Substitutions in a minibinder against a bacterial single-stranded DNA-binding protein

The surface covered by the binder spans several strands, a helix and the C-terminal tail of the single-stranded DNA-binding protein from a Saprospiraceae bacterium. It mixes aliphatic and aromatic side chains with polar and charged ones, many of them lysines. A 71-residue minibinder lies across it, with its first helix against the target's helix and tail and its second mainly against the strands.

The target sequence, which may be one domain of the protein, is: MKNLFNTVQLIGHLGQKPEIFTLETGRMVARVSLATNEQYYSSSGEKVNNTSWHNLVAWDKKANFLEKYFAKGNRVLVHGRIATRQYEDKNGIKRNVTEVIVSDLMKFDKSEV

The starting binder is: SEKDEALLKLWHLVSKAFQKVLLKILDKFEEKVGGLVDPIELEEQKEEIILSFGAGYIAVNKAIEEAAEKQ

In silico complex, binder last:
């Protein structure tokens, strides 16, 4: 790992089948959401589950890998980096989106689908 | 290309091998430790194992990519 200043590790479940796009340049990109869960005890002692959603983006060979071998509901370990980009939506409003650019992922559930 | 398809298949094979080993380790860990800590702590410990195991998986994939580039 060469980029020690921007690295993340996430464990979670894929929210849907990855969406694959081929750009005019010929580059492939795959997009899929990842749900991560955090469990803790509240001040009253009750179990609380907090779910956070992350936008995964994979390029080229990793996009093909994600499209070919991964599916909705797969439990995965993801290594990557955080990238934040700005864009204008349909209504001209500037939006920020935070994405995880995938460098590696591995599924580890018993599901074959 | 054929080289790219071979790489994807190799990543998949390596991923499946790591998955099988990891799942067996997690099952054994839970069997021996599950009654000794509370469930939230157990899951946190399993996550640490998964992250550490993942580092090995990444190192293998990097070596495979480097080897494929030299061919």
């Amino acid at each position: 790992m060469k980029n020690l200043f921007n690295t993340v590790q996430l464990i979670g479940h894929l929210g849907q089948k990855p969406e694959i796009f081929t750009l005019e340049t010929g580059r492939m990109v795959a997009r899929v959401s990842l749900a991560t869960n955090e469990q803790y005890y509240s001040s009253s002692g009750e179990k609380v589950n907090n779910t956070s959603w992350h936008n995964l983006v994979a390029w080229d060979k990793k996009a093909n890998f994600l499209e070919k071998y991964f599916a909705k509901g797969n439990r995965v370990l993801v290594h990557g980096r955080i990238a934040t980009r700005q864009y204008e939506d349909k209504n001209g409003i500037k939006r920020n989106v935070t994405e995880v650019i995938v460098s590696d992922l591995m599924k580890f559930d018993k599901s074959e689908v | 290309s054929e080289k790219d398809e071979a790489l994807l298949k190799l990543w998949h094979l390596v991923s499946k091998a790591f998955q099988k080993v990891l799942l067996k380790i997690l099952d054994k860990f839970e069997e021996k430790v599950g009654g000794l800590v509370d469930p939230i702590e157990l899951e946190e410990q399993k996550e640490e194992i998964i992250l550490s195991f993942g580092a090995g998986y990444i190192a293998v994939n990097k070596a495979i990519e480097e080897a494929a580039e030299k061919q």

All structures and binding effects described here are computed, and however plausible, none has been measured. Each step modifies the baseline, meaning the best design so far, and its substitutions are carried forward only if they improve on that design.

Step 1. L8W+I50M causes a large predicted loss. In the binder's first helix, L8 rests against target N64 and F65, whereas tryptophan keeps only F65. In the second helix, methionine at position 50 retains target I11 and F108 but exchanges L77 for R75, and binder E47 loses I11. Either new side chain may fit poorly, and their effects cannot be separated. Both are discarded.

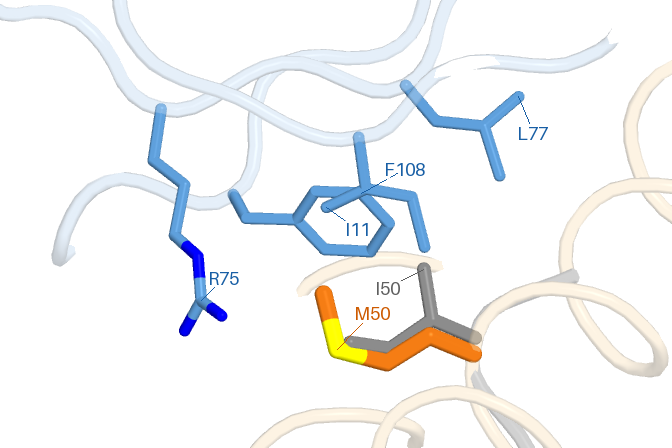
Binder I50M beside target I11, R75, L77 and F108, with the old side chain gray, the new one orange and target residues blue. Throughout, dashed lines are the polar contacts of just the one model drawn; the description keeps to bonds found in a majority of the models.

Step 2. L22S leaves predicted binding about the same and is not kept. The leucine, in the first helix, lies against F108 of the target's tail, while serine only grazes M106 and F108. Binder I50 also loses target L77. Since a small polar residue serves about as well, the leucine's hydrophobic contact appears to contribute little.

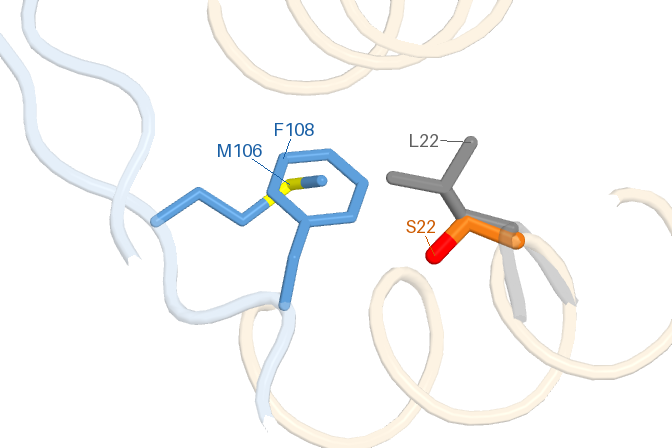
Binder L22S with target M106 and F108.

Step 3. With L51V, predicted affinity is lower, so leucine stays. L51 reaches from the second helix to Q9 and I11 on a target strand, but valine reaches only Q9. Binder E47 also loses target I11, and binder I40 loses target Y40. The shorter, β-branched side chain probably cannot cover the hydrophobic surface at I11.

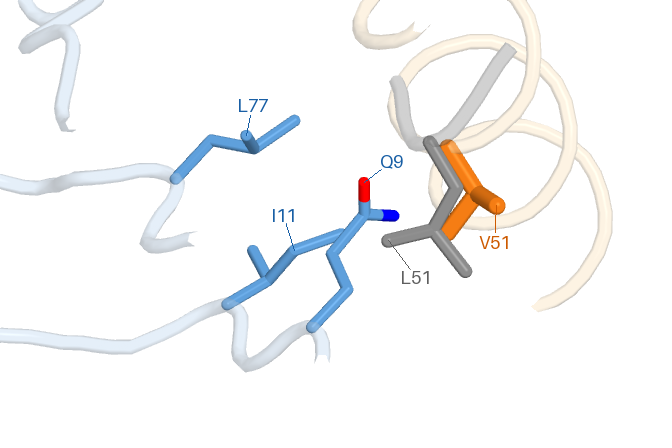
Binder L51V with target Q9, I11 and L77.

Step 4. D4E comes out level in the prediction and is not adopted. Near the binder's N-terminus, aspartate forms a salt bridge with target K61. The longer glutamate instead lies along K61 and hydrogen-bonds to target N64. Salt bridges from binder K16 to target E112 and from binder E65 to target K62 disappear, so the changes may offset one another or simply matter little.

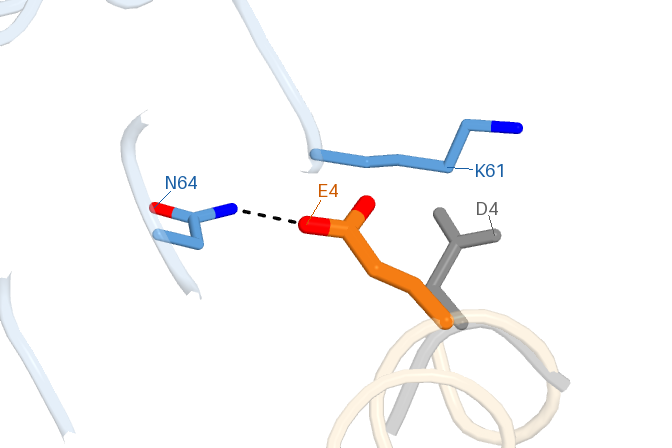
Binder D4E with target K61 and N64.

Step 5. L8F makes the modelled interaction weaker and is rejected. On the target helix, phenylalanine keeps N64 and adds K61 and K68, but gives up the leucine's contact with F65. Trading an aromatic partner for flexible lysines may be unfavorable, even with a new salt bridge between binder E5 and target K68.

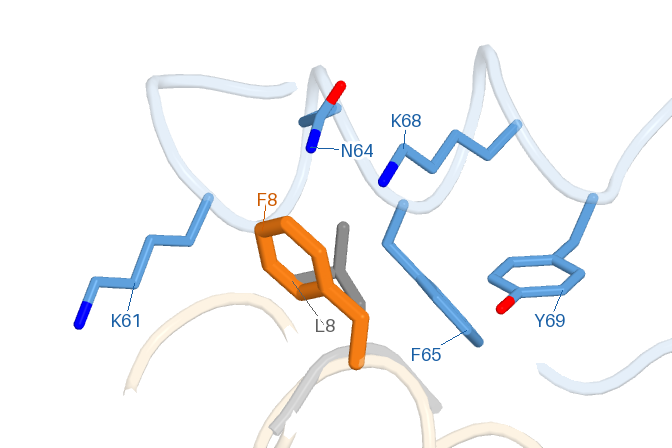
Binder L8F with target K61, N64, F65, K68 and Y69.

Step 6. Predicted affinity is essentially unchanged by Y57F, and tyrosine remains. Both rings extend from the second helix onto target L105 and M106, but phenylalanine loses the hydrogen bond to the L105 backbone. That bond seems to offer little net benefit, perhaps because water can satisfy the same groups.

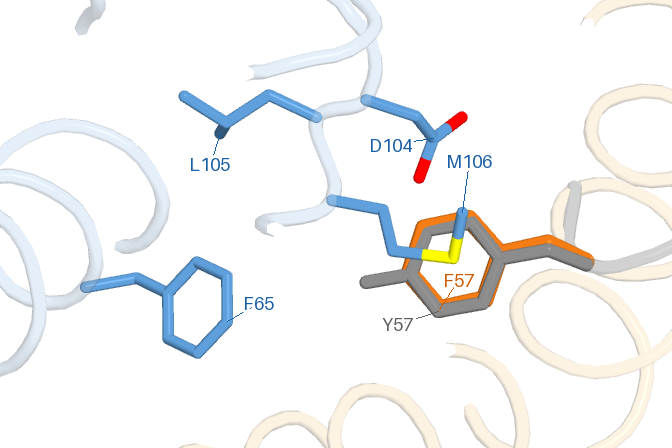
Binder Y57F with target F65, D104, L105 and M106.

Step 7. Binder K62H brings neither a predicted gain nor a loss and is set aside. This second-helix lysine only brushes target M1 and K2, whereas histidine settles against K2 and hydrogen-bonds to target D104. The added contacts do not translate into an advantage, for reasons the structure leaves unclear.

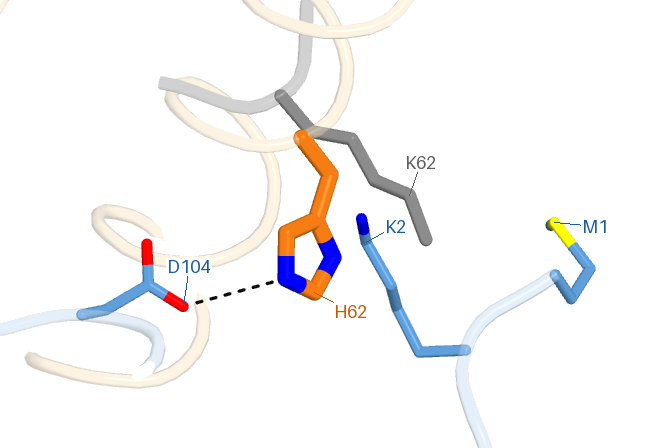
Binder K62H with target M1, K2 and D104.

Step 8. After K9F, the modelled interaction is much as before, and the baseline stands. Lysine and phenylalanine alike make only glancing contact with target Y69. This first-helix position is probably too peripheral for an aromatic ring to bury useful surface.

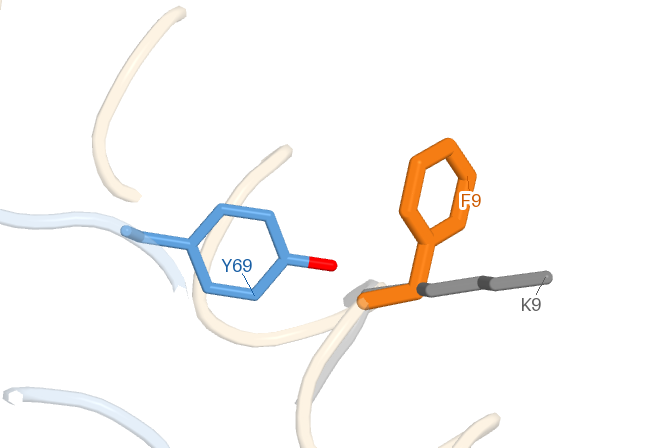
Binder K9F with target Y69.

Step 9. With L23M+G54F, predicted binding is stronger, and the pair enters the baseline. Glycine 54, in the second helix, scarcely meets target L77. Phenylalanine spreads across target Q9, L77, V78, H79 and M106, apparently filling vacant space over the strands. In the first helix, methionine keeps the leucine's partners, target F108 and K110, while nearby binder L26 gains F108. The contacts suggest F54 as the main contributor, but neither substitution is tested alone.

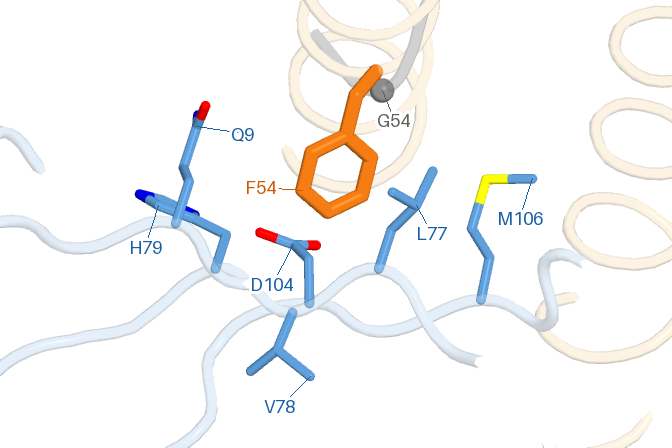
Binder G54F with target Q9, L77, V78, H79, D104 and M106.

Step 10. L8Y+Y57K comes out behind the new baseline in the prediction and is dropped. Tyrosine 8 keeps target N64 and F65, adds K61 and K68, and hydrogen-bonds to N64. Lysine 57 gains a salt bridge with target D104 and keeps the backbone bond to L105, but no longer packs against that residue. The added contacts do not explain the loss. An aromatic penalty at position 8 would agree with step 5, although removing the ring at 57 may also matter.

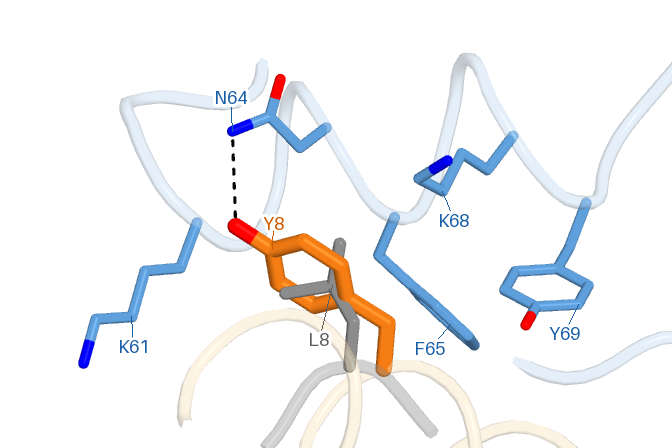
Binder L8Y with target K61, N64, F65, K68 and Y69.

Step 11. S15D+L22A lowers predicted affinity and is not retained. In the first helix, serine 15 only skims the target, while aspartate presses against target M106 and K107 and bonds to the K107 backbone. Alanine 22 still meets target F108, but the salt bridge from binder D27 to target K110 is lost. Because position 22 tolerates serine in step 2, the cost may lie in partly burying the aspartate's charge, though the pair leaves this open.

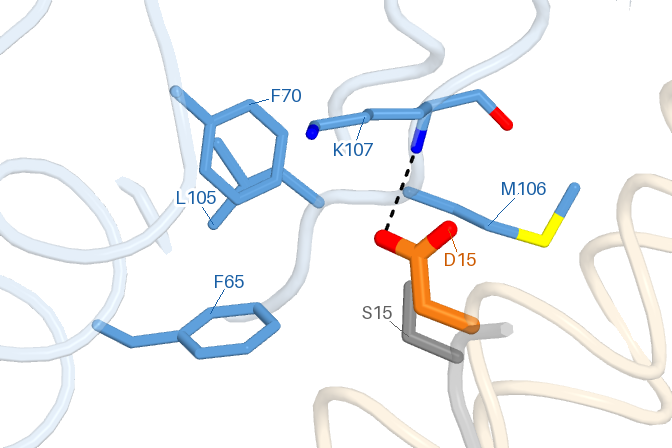
Binder S15D with target F65, F70, L105, M106 and K107.

Step 12. Q19M+E65Y gives a predicted loss, leaving the baseline in place. Glutamine 19, in the first helix, hydrogen-bonds to the backbone and side chain of target D109. Methionine touches more of the target, including F108 and E112, but makes neither bond. In the second helix, tyrosine 65 forfeits the salt bridge to target K62 and hardly reaches K61. Lost polar interactions at either site could account for the result.

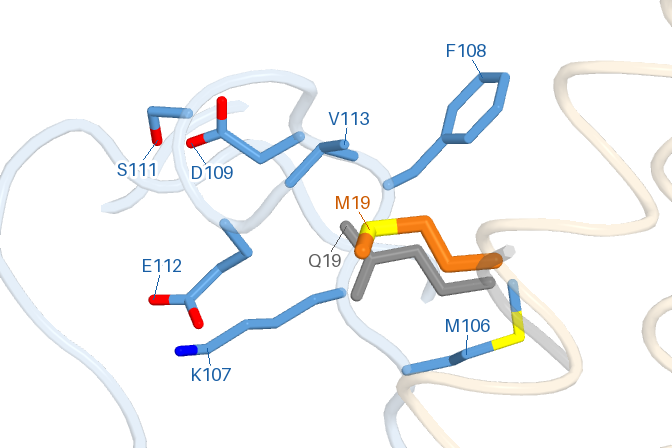
Binder Q19M with target M106, K107, F108, D109, S111, E112 and V113.

Step 13. Predicted binding is weaker with K9Y+L22Y, and neither is kept. Position 9 remains at the fringe of target Y69. Tyrosine 22 keeps target F108 and adds M106 and a bond to the K107 backbone, while binder F54 loses target Q9 and binder N61 loses its hydrogen bond to target D104. The bulkier residue at 22 may disturb the second helix's fit, but its effect is not isolated.

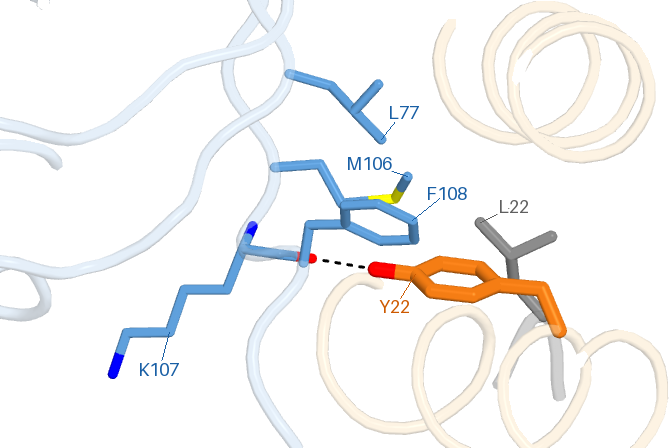
Binder L22Y with target L77, M106, K107 and F108.

Step 14. H12Y makes no appreciable difference to predicted binding, so histidine stays. Either ring leans from the first helix onto target Y69, and no other contacts change. The larger ring apparently finds nothing further to engage.

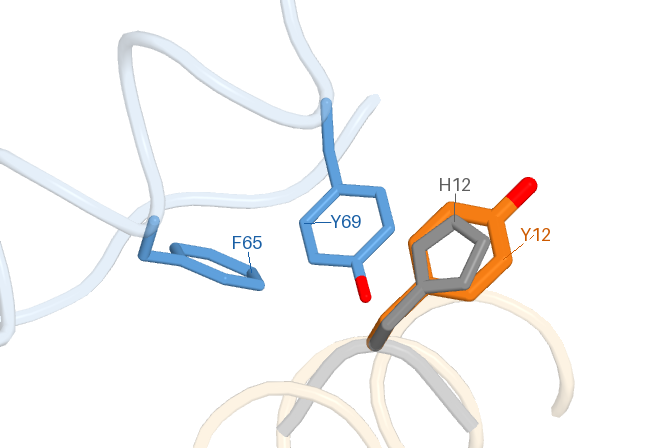
Binder H12Y with target F65 and Y69.

Step 15. The modelled interaction gets weaker with W11I, which is discarded. The first-helix tryptophan spans K61, K62 and F65 of the target helix, whereas isoleucine reaches only F65. Binder F18, D27 and N61 also lose contacts. A broad indole probably suits this site because it covers both the aromatic ring and the aliphatic stems of the lysines.

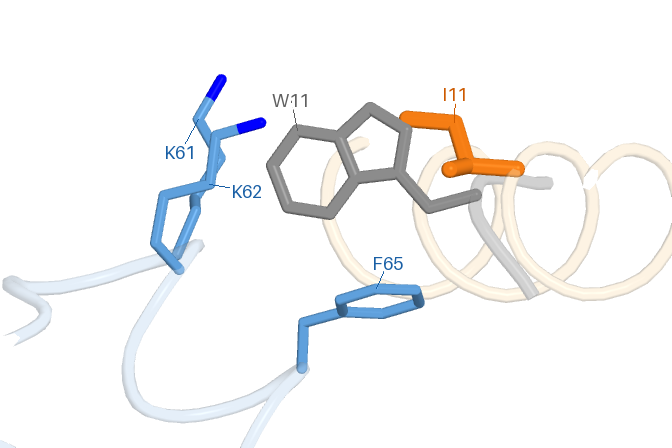
Binder W11I with target K61, K62 and F65.

Step 16. Q19N yields a predicted gain and joins the baseline. Asparagine preserves the contact with target K107 and the bond to the D109 backbone, gives up the bond to the D109 side chain, and gains F108. Binder S15 now hydrogen-bonds to the target's K107 backbone. The shorter amide may let the tail sit closer while retaining the backbone bond that methionine lacks.

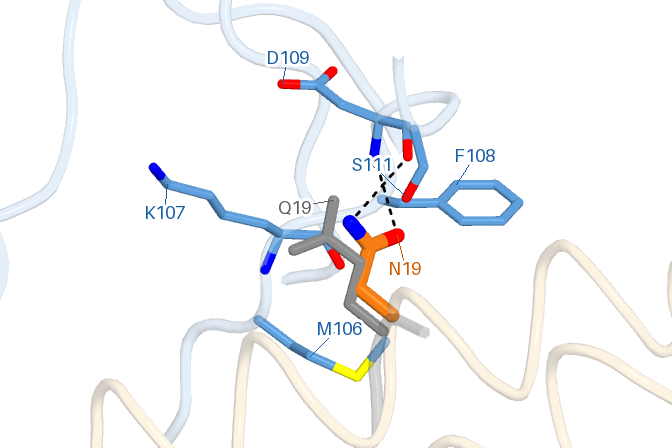
Binder Q19N with target M106, K107, F108, D109 and S111.

Step 17. Predicted affinity holds steady with L8A, which is not carried forward. Alanine keeps target F65 and exchanges N64 for Y69, while binder L7 gains target K61. Given that every design with an aromatic residue here falls behind, position 8 seems to tolerate a smaller side chain more readily than a larger one.

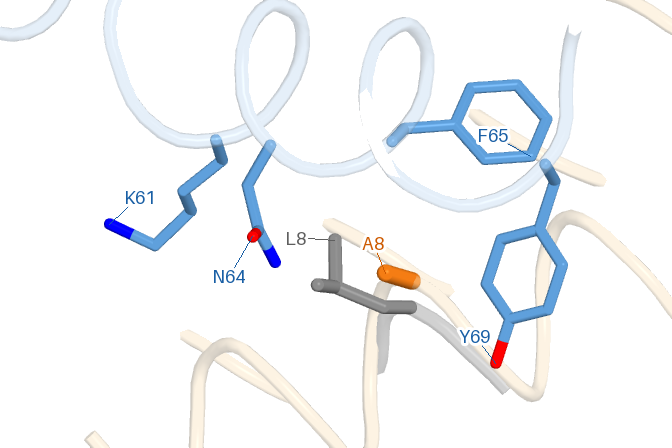
Binder L8A with target K61, N64, F65 and Y69.

Step 18. I50A comes out ahead in the prediction and is kept. Isoleucine touches target L77 and F108, and alanine only F108. Binder N19 loses target F108 and binder F54 loses target Q9, but binder I40 gains target Q39, Y40 and Y41. Less bulk at position 50, one turn from F54, may let the start of the second helix settle against the target.

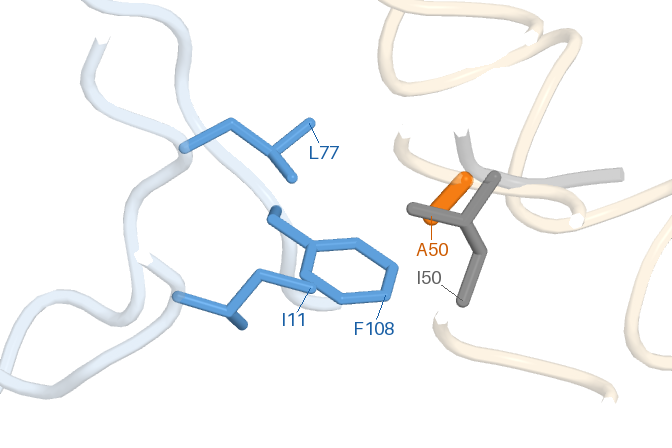
Binder I50A with target I11, L77 and F108.

The best design overall carries Q19N+L23M+I50A+G54F. Its predicted binding is much stronger than that of the starting binder, and its interface is modelled with confidence.

Its sequence is: SEKDEALLKLWHLVSKAFNKVLMKILDKFEEKVGGLVDPIELEEQKEEIALSFFAGYIAVNKAIEEAAEKQ

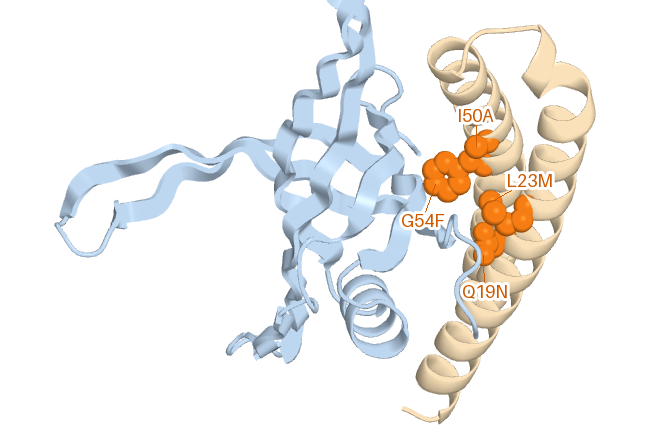
The whole final complex, with the target pale blue, the binder pale orange and side chains that differ from the start as orange spheres.

Over the target's strands, the predictions favor hydrophobic side chains sized to the available space. These include phenylalanine at binder position 54, introduced together with M23, to cover target L77, V78, H79 and M106. They also include leucine at 51 to reach target Q9 and I11 and, with F54 present, a small alanine at 50. On the target's helix they favor a broad aromatic residue at binder position 11, and at its tail a short amide at 19 that bonds to the D109 backbone. Binder L22, M23, L26 and A50 surround target F108, and acidic binder residues pair with target K61, K62, K68, R75 and K110, although the individual value of these salt bridges is not established.

The predictions argue against aromatic bulk at binder position 8 and against the smaller, β-branched replacements tried at 11 and 51. Aspartate at 15, methionine at 19 or 50, tyrosine at 22 or 65 and lysine at 57 also warrant caution, though each appears only in a pair. The single substitutions at 4, 9, 12, 22, 57 and 62 change little. On this surface, predicted affinity appears to depend more on the fit of each side chain than on how many residues it touches.